Client: What is the target?

Consultant: It is bL9, a protein of the large ribosomal subunit, from Rickettsia akari. The site combines helices, loops and a strand, with both hydrophobic and charged side chains. Every structure and binding effect we discuss is computed, and none is measured.

Client: Here is the target: MEIILIKPVRKLGKIGDMLKVADGFGRNYLLPQKLAIRATEPNKELIVKQKHEFEAKDKQIREEVEKINALIKDQKLVFIRQASDDGKLFGSVTNKEIADKLSKNVSYNISHSNIILDKQIKSTGVYTVEIRLHAELNDIVTVIVARSESEAQDYLREKKTETSEDLAESA

And the starting nanobody: EVQLVESGGGLVQAGESLRLSCAASGSLSDIALVGWYRQPPGKQREGVAAIISLGFKFYAESVKGRFAISKANAKNTVYLQMNSLRPEDTAVYYCKVIDGDDEYWGQGTQVTVSS

In silico complex, binder last:
């Protein structure tokens, strides 16, 4: 069958590539996994004819983002703040503060608009924060807000014992 | 199965704008493709604009710079903003979703552009 890739597939091709594949491979893997669509004439006209325009521009952006992602991978950002007895901060940790700290740690300018944070952090704790530098590349950093370095180390020890489910289930 | 309902079509004069909406009965956040296709009078159905699963947008050459596709996942809705409309844009406009190997179409909405 003929298919058009809509996601990059290692050792097979890139977005917009039209390929002939075995029917079983297409029907049981590529299509159900949403890695490809069937190469119908309207889809060829719309997607395949434009792939070079998008591929060149997107490749340049992706290469830049992948270099930055390698620098920020597994970063843990520690903020030492004054807080009340119940852990409420006297202020907050904002997208801008997270971006500034991350930029300093990786020696690269990361904008506050790249920090996906639904609400400002107003309490001590451990937070999973998404960094979105490209539409299909999502990175996660750990943000630790603590009253002291000792408390931060306690949070870091708890993070090592927690599973990735806490990261996926954080509301 | 996904049900699709188009709206926003109508009669407009050349140079005016229209915004089409396509409401989906299911989530649009995990699909292969969502897009707009059109059938001009006496012609075969042709692709207009599409969004693939990674968010890349594609446009037919005849509508580039005039039309904009967008998707609101929270509302399960896809839009087509059509600016600087021309008489040759007259067609029935269809919403399509591709989910794996399955292809779903809306009923269509008529767009008529008078000179």
């Amino acid at each position: 069958m003929e298919i058009i890739l809509i996601k990059p597939v290692r050792k097979l091709g890139k977005i917009g590539d039209m390929l002939k594949v075995a029917d079983g491979f297409g029907r049981n893997y590529l299509l159900p996994q949403k890695l490809a669509i069937r190469a119908t004439e309207p889809n060829k006209e719309l997607i395949v004819k434009q792939k070079h325009e998008f591929e060149a521009k997107d490749k340049q952006i992706r290469e830049e983002v992948e270099k930055i992602n390698a620098l920020i991978k597994d970063q843990k950002l520690v903020f030492i703040r004054q807080a009340s007895d119940d852990g409420k901060l006297f202020g907050s940790v904002t997208n801008k503060e997270i971006a500034d700290k991350l930029s300093k740690n990786v020696s690269y300018n990361i904008s506050h608009s790249n920090i996906i944070l639904d609400k400002q952090i107003k309490s001590t704790g451990v937070y999973t924060v998404e960094i979105r530098l490209h539409a299909e590349l999502n990175d996660i950093v750990t943000v630790i807000v603590a009253r002291s370095e000792s408390e931060a180390q306690d949070y870091l020890r708890e993070k090592k014992t927690e599973t990735s489910e806490d990261l996926a289930e954080s509301a | 199965e996904v049900q699709l309902v188009e709206s926003g079509g109508g009669l407009v004069q050349a140079g005016e704008s229209l915004r089409l909406s396509c409401a989906a009965s299911g989530s649009l956040s995990d699909i292969a493709l969502v897009g707009w296709y059109r059938q001009p009078p006496g012609k075969q159905r042709e692709g207009v604009a599409a969004i693939i699963s990674l968010g890349f947008k594609f446009y037919a050459e005849s509508v580039k710079g005039r039309f904009a596709i967008s998707k609101a996942n929270a509302k399960n809705t896809v839009y087509l903003q059509m600016n600087s409309l021309r008489p040759e844009d007259t067609a029935v406009y269809y919403c399509k979703v591709i989910d794996g190997d399955d292809e779903y179409w809306g009923q269509g909405t008529q767009v008529t552009v008078s000179s």

Consultant: We number each chain sequentially, without an antibody scheme. Mutations are always in the binder, and each variant is built on and compared with the working design, the best so far.

Client: What about Phe56Gln? This CDR2 ring rests on the target's Ile15 and Glu136.

Consultant: The predicted effect is neutral, so Phe56 stays. Glutamine only grazes the target's Phe54, which suggests the ring's contacts add little at this stage.

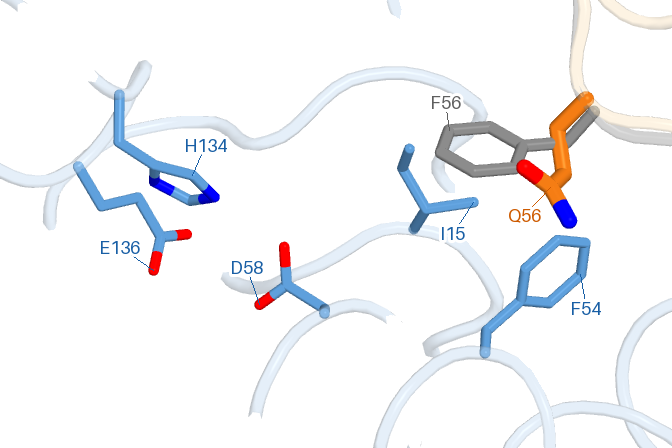
Phe56Gln near target Ile15, Phe54 and Glu136, with the old side chain gray, the new one orange and target residues blue. Throughout, dashed lines are the polar contacts of just the one model drawn; the description keeps to bonds found in a majority of the models.

Client: And Asp101Glu in CDR3? The aspartate touches the target's Leu31 and forms a salt bridge with its Arg38.

Consultant: The prediction hardly moves, and Asp101 remains. Glutamate keeps Leu31 but reaches Arg27 instead, apparently trading one salt bridge for an equivalent one.

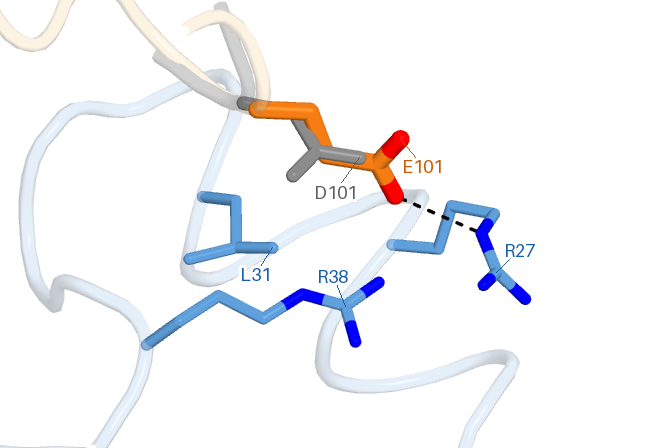
Asp101Glu with target Arg27, Leu31 and Arg38.

Client: What does Tyr59Gly do? This CDR2 residue makes a backbone hydrogen bond to the target's Gln50.

Consultant: Its predicted effect is positive, and Gly59 enters the working design. The backbone bond survives, and binder Lys96 gains a hydrogen bond to target Asn43. Losing the ring may let the binder settle differently.

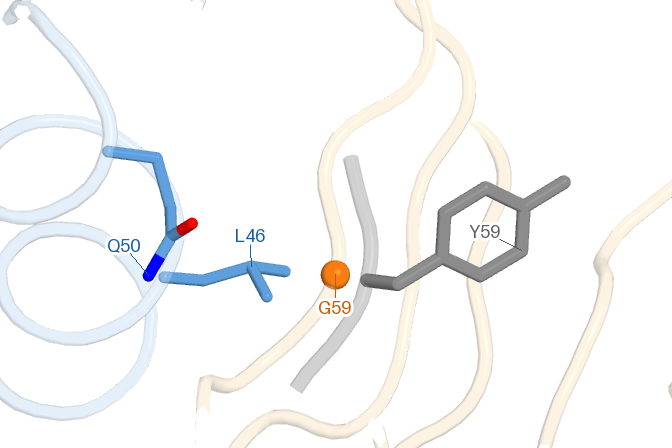
Tyr59Gly beside target Leu46 and Gln50.

Client: Now Asp101Glu on this background, where aspartate still meets the target's Leu31 and Arg38?

Consultant: It is neutral in the prediction and is not kept. Glutamate lies against Arg27 and Leu31 without a salt bridge, and the bond from binder Lys96 disappears. Neither loss seems to matter much.

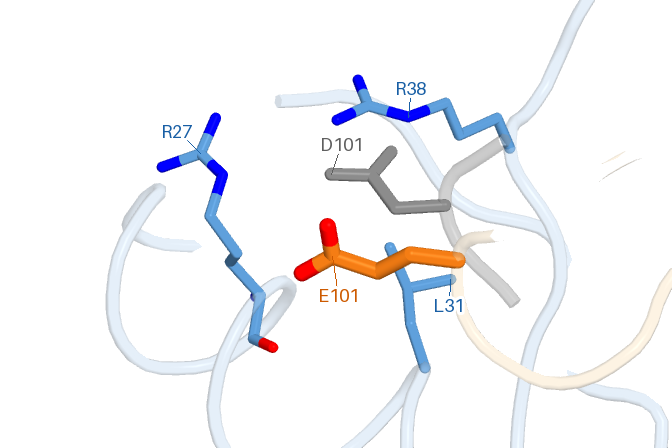
Asp101Glu among target Arg27, Leu31 and Arg38.

Client: How about Phe58Pro? That CDR2 ring sits against the target's Leu46, Ile47 and Phe54.

Consultant: The predicted effect is strongly negative, so Phe58 stays. No reliable binding arrangement emerges. Proline removes a large hydrophobic surface and constrains the backbone, and either could be responsible.

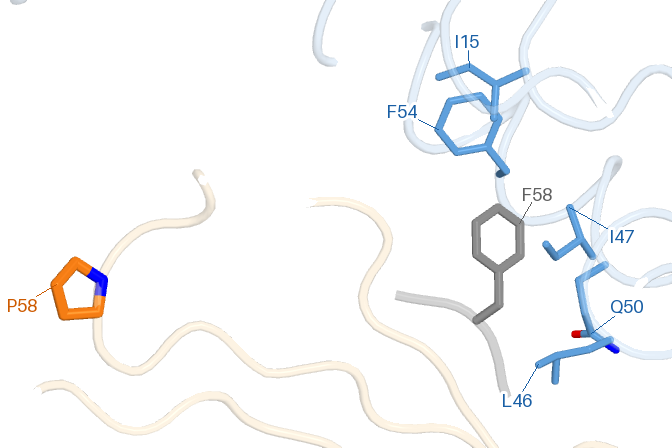
Phe58Pro laid onto the earlier design's pose, near target Leu46, Ile47 and Phe54.

Client: And Ser53Ile, also in CDR2? Serine only brushes the target's Ile6, Lys7 and Lys34.

Consultant: Here the predicted effect is positive, and Ile53 is carried forward. It packs against those same residues, while binder Lys64 gains packing on target Glu53. The larger hydrophobic side chain probably fills space beside Ile6 and the lysines' carbon chains.

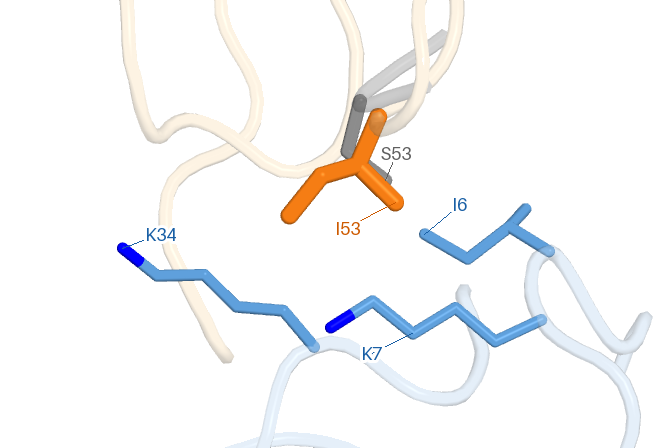
Ser53Ile with target Ile6, Lys7 and Lys34.

Client: What if Asp30Glu, Ile53Thr and Phe56Val come together? Asp30 in CDR1 has a backbone hydrogen bond and salt bridge to target Lys34. Ile53 touches Ile6, Lys7 and Lys34, and Phe56 now meets the target's Ile15, Phe54 and His134.

Consultant: Together they have a negative predicted effect, and none is kept. Glu30 loses the salt bridge, Thr53 bonds to Ile6's backbone and touches Lys7, and Val56 retains only Phe54. Elsewhere, binder Gly59 regains its bond to target Gln50, while binder Leu54 leaves Lys7. Reduced packing is a plausible cause, but no mutation can be singled out.

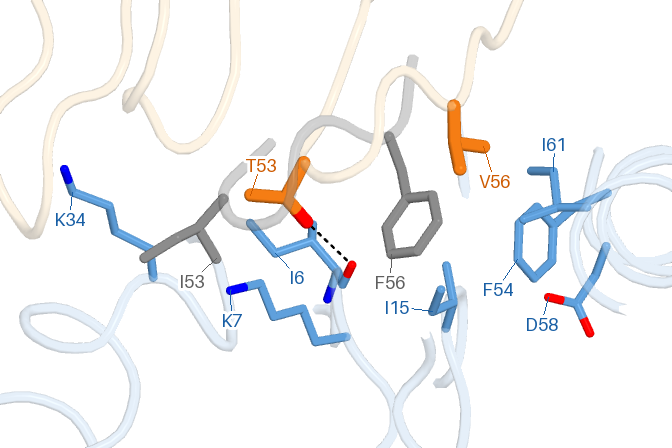
Ile53Thr and Phe56Val near target Ile6, Lys7, Ile15, Lys34 and Phe54.

Client: With Ile53 in place, what about Asp101Glu? Aspartate's target partners remain Leu31 and Arg38.

Consultant: Predicted binding is essentially unchanged, so aspartate stays. Glutamate again rests on Arg27 and Leu31, suggesting that the Arg38 salt bridge is dispensable.

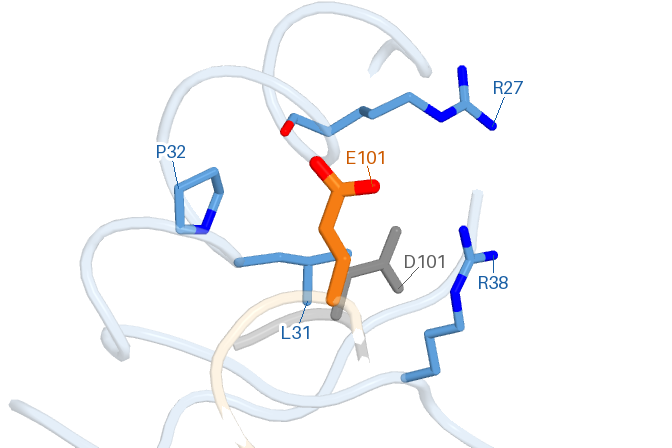
Asp101Glu beside target Arg27, Leu31, Pro32 and Arg38.

Client: And Ala50Pro in CDR2, where alanine just grazes the target's Leu46?

Consultant: That has a large negative predicted effect, and Ala50 remains. The variant has no dependable modelled pose. With so little contact to lose, the likelier cause is proline disturbing the binder's backbone.

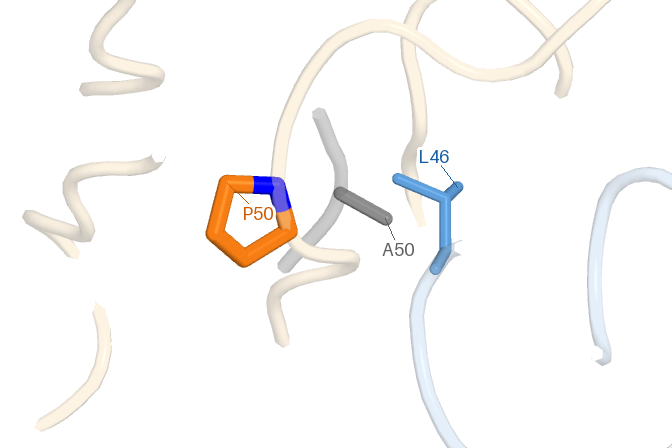
Ala50Pro laid onto the earlier design's pose, beside target Leu46.

Client: What about Leu54Val, Gly59Leu and Ile98Leu? Leu54 in CDR2 touches target Lys7, Gly59 now only skims Leu46 and Gln50, and Ile98 in CDR3 rests on Ile37.

Consultant: The combination comes out negative in the prediction and is dropped. Val54 and Leu98 keep their partners, Leu59 makes the backbone bond to Gln50, and binder Asp101 gains packing on Arg38. These contacts do not explain the decline.

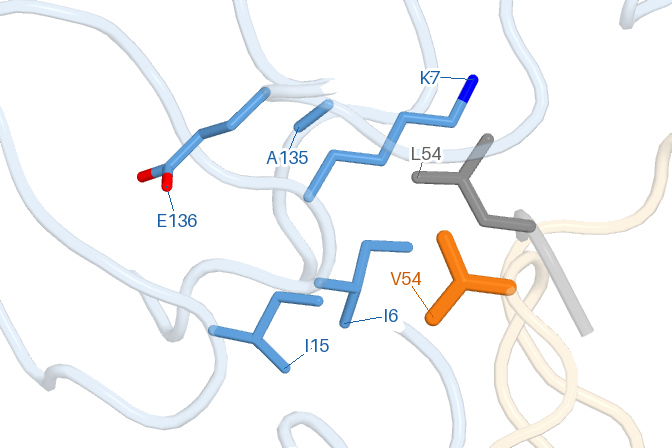
Leu54Val near target Ile6, Lys7 and Ile15.

Client: And Asp99Ala? This CDR3 aspartate forms a salt bridge with the target's Lys34.

Consultant: No real change is predicted, and Asp99 stays. Alanine makes no lasting target contact, so the bridge seems to contribute little, perhaps because water competes for the charges.

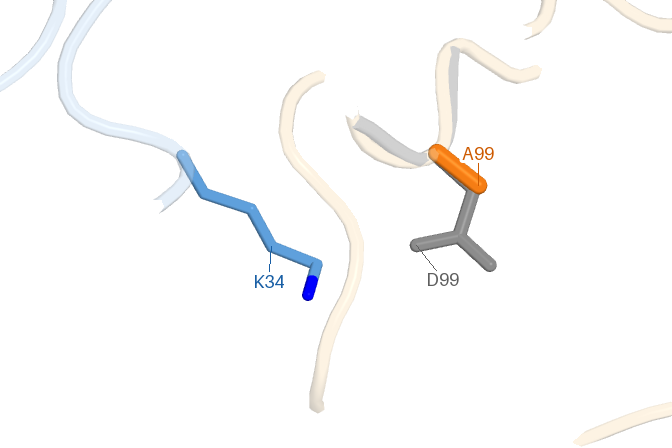
Asp99Ala with target Lys34.

Client: What happens with Ile31Val, Phe56Tyr and Asp101Glu? Ile31 in CDR1 brushes target Lys34, Phe56 lies on Ile15, Phe54 and His134, and Asp101 meets Leu31 and Arg38.

Consultant: The predicted effect is positive, and all three join the working design. Val31 still only brushes Lys34, and Glu101 lies on Arg27 and Leu31. Tyr56 keeps the ring contacts, adds Ala135 and hydrogen-bonds to Glu136. That makes tyrosine a plausible contributor, especially as Asp101Glu alone is neutral, but this variant does not isolate it.

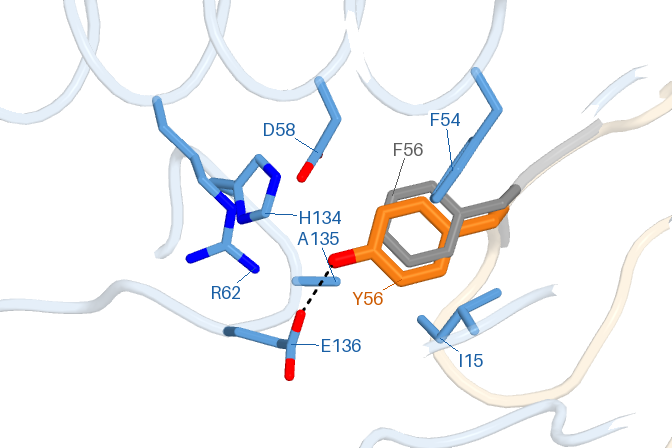
Phe56Tyr among target Ile15, Phe54, His134, Ala135 and Glu136.

Client: And Ile53Ser, Leu54Thr and Gly59Tyr? Ile53 contacts the target's Ile6, Lys7 and Lys34, Leu54 touches Lys7, and Gly59 skims Leu46 and Gln50.

Consultant: The prediction is strongly negative, and none is adopted. Ser53 scarcely reaches its neighbours, Thr54 keeps Lys7, and Tyr59 makes the backbone bond to Gln50. Undoing two earlier gains probably hurts, though threonine's share is unknown.

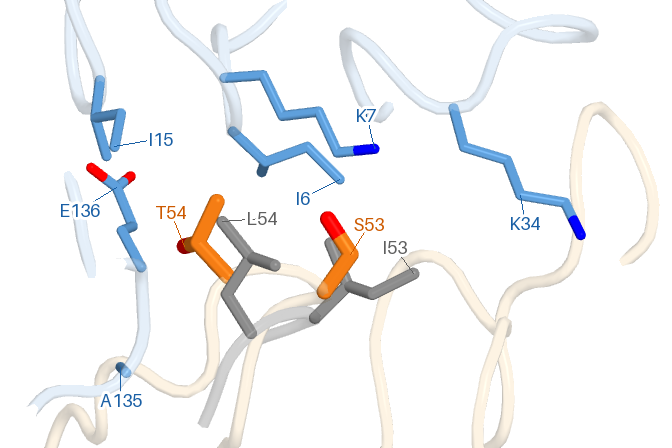
Leu54Thr and Ile53Ser near target Ile6, Lys7 and Lys34.

Client: How does Ala50Val fare, given alanine's faint contact with target Leu46?

Consultant: It makes no appreciable predicted difference, so alanine stays. Valine packs on Leu46, and binder Gly59 bonds to Gln50 through its backbone. There seems to be room for a little more bulk, without any reward.

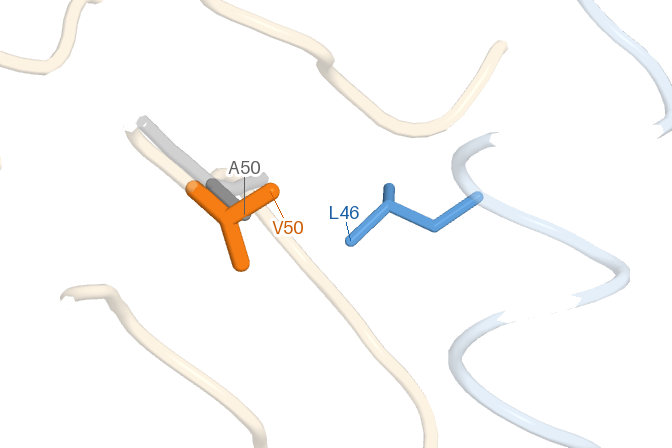
Ala50Val beside target Leu46.

Client: What about Tyr56Arg? Tyrosine touches the target's Ile15, Phe54, His134 and Ala135, and hydrogen-bonds to Glu136.

Consultant: A large negative effect is predicted, and Tyr56 stays. Arginine keeps only Ile15 and Phe54, forming no salt bridge with Glu136. Since glutamine is tolerated in the starting design, losing a ring may not be the whole reason. Tyrosine's added contacts may matter, or a positive charge may suit this patch poorly.

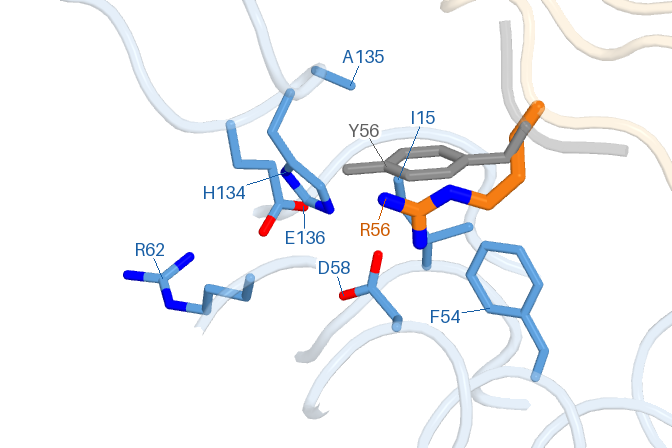
Tyr56Arg among target Ile15, Phe54, His134, Ala135 and Glu136.

Client: And Asp30Ile? Aspartate now contacts target Lys34 through just a backbone hydrogen bond.

Consultant: The predicted effect is sharply negative, so Asp30 remains. No trustworthy pose is found. Branched, hydrophobic isoleucine may distort CDR1 or sit poorly near the lysine's charge, but the contacts cannot settle this.

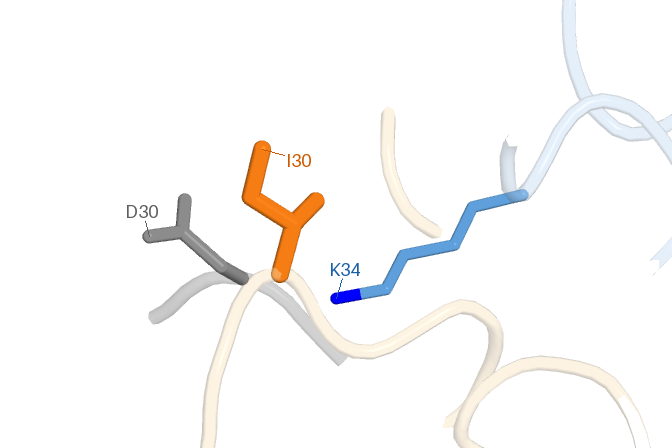
Asp30Ile laid onto the earlier design's pose, beside target Lys34.

Client: Which design is best overall?

Consultant: The one carrying Ile31Val, Ser53Ile, Phe56Tyr, Tyr59Gly and Asp101Glu. Its predicted binding is far better than the start's, with moderate confidence in the modelled interface. Its sequence is: EVQLVESGGGLVQAGESLRLSCAASGSLSDVALVGWYRQPPGKQREGVAAIIILGYKFGAESVKGRFAISKANAKNTVYLQMNSLRPEDTAVYYCKVIDGEDEYWGQGTQVTVSS

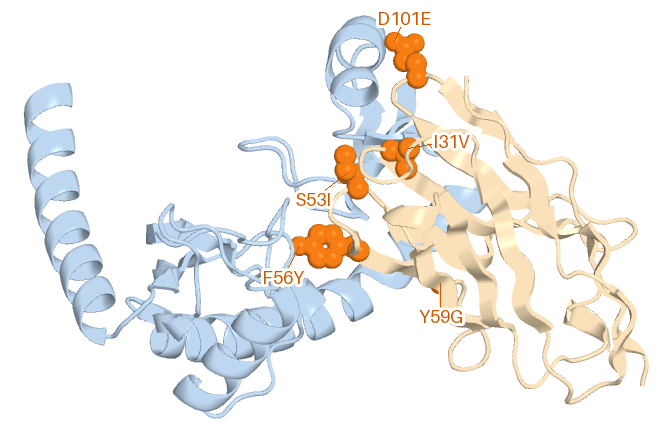
The whole final complex, with the target pale blue, the binder pale orange and side chains that differ from the start as orange spheres.

Client: So what does this target want from a binder?

Consultant: The predictions favor hydrophobic packing from CDR2. That means isoleucine at binder position 53 against the target's Ile6, Lys7 and Lys34, and phenylalanine at 58 against Ile15, Leu46, Ile47 and Phe54. They favor glycine at 59 and, less certainly, tyrosine at 56 reaching Glu136. Asp30 is worth keeping beside Lys34.

Binder Ala32, Tyr37, Ile52, Leu54, Lys64 and Ile98 also make contacts, though none is varied alone. The CDR3 salt bridges look optional, since position 99 accepts alanine and 101 takes either acid. The predictions argue against proline at 50 or 58, arginine at 56, isoleucine at 30, and combinations that shrink 53 or restore bulk at 59.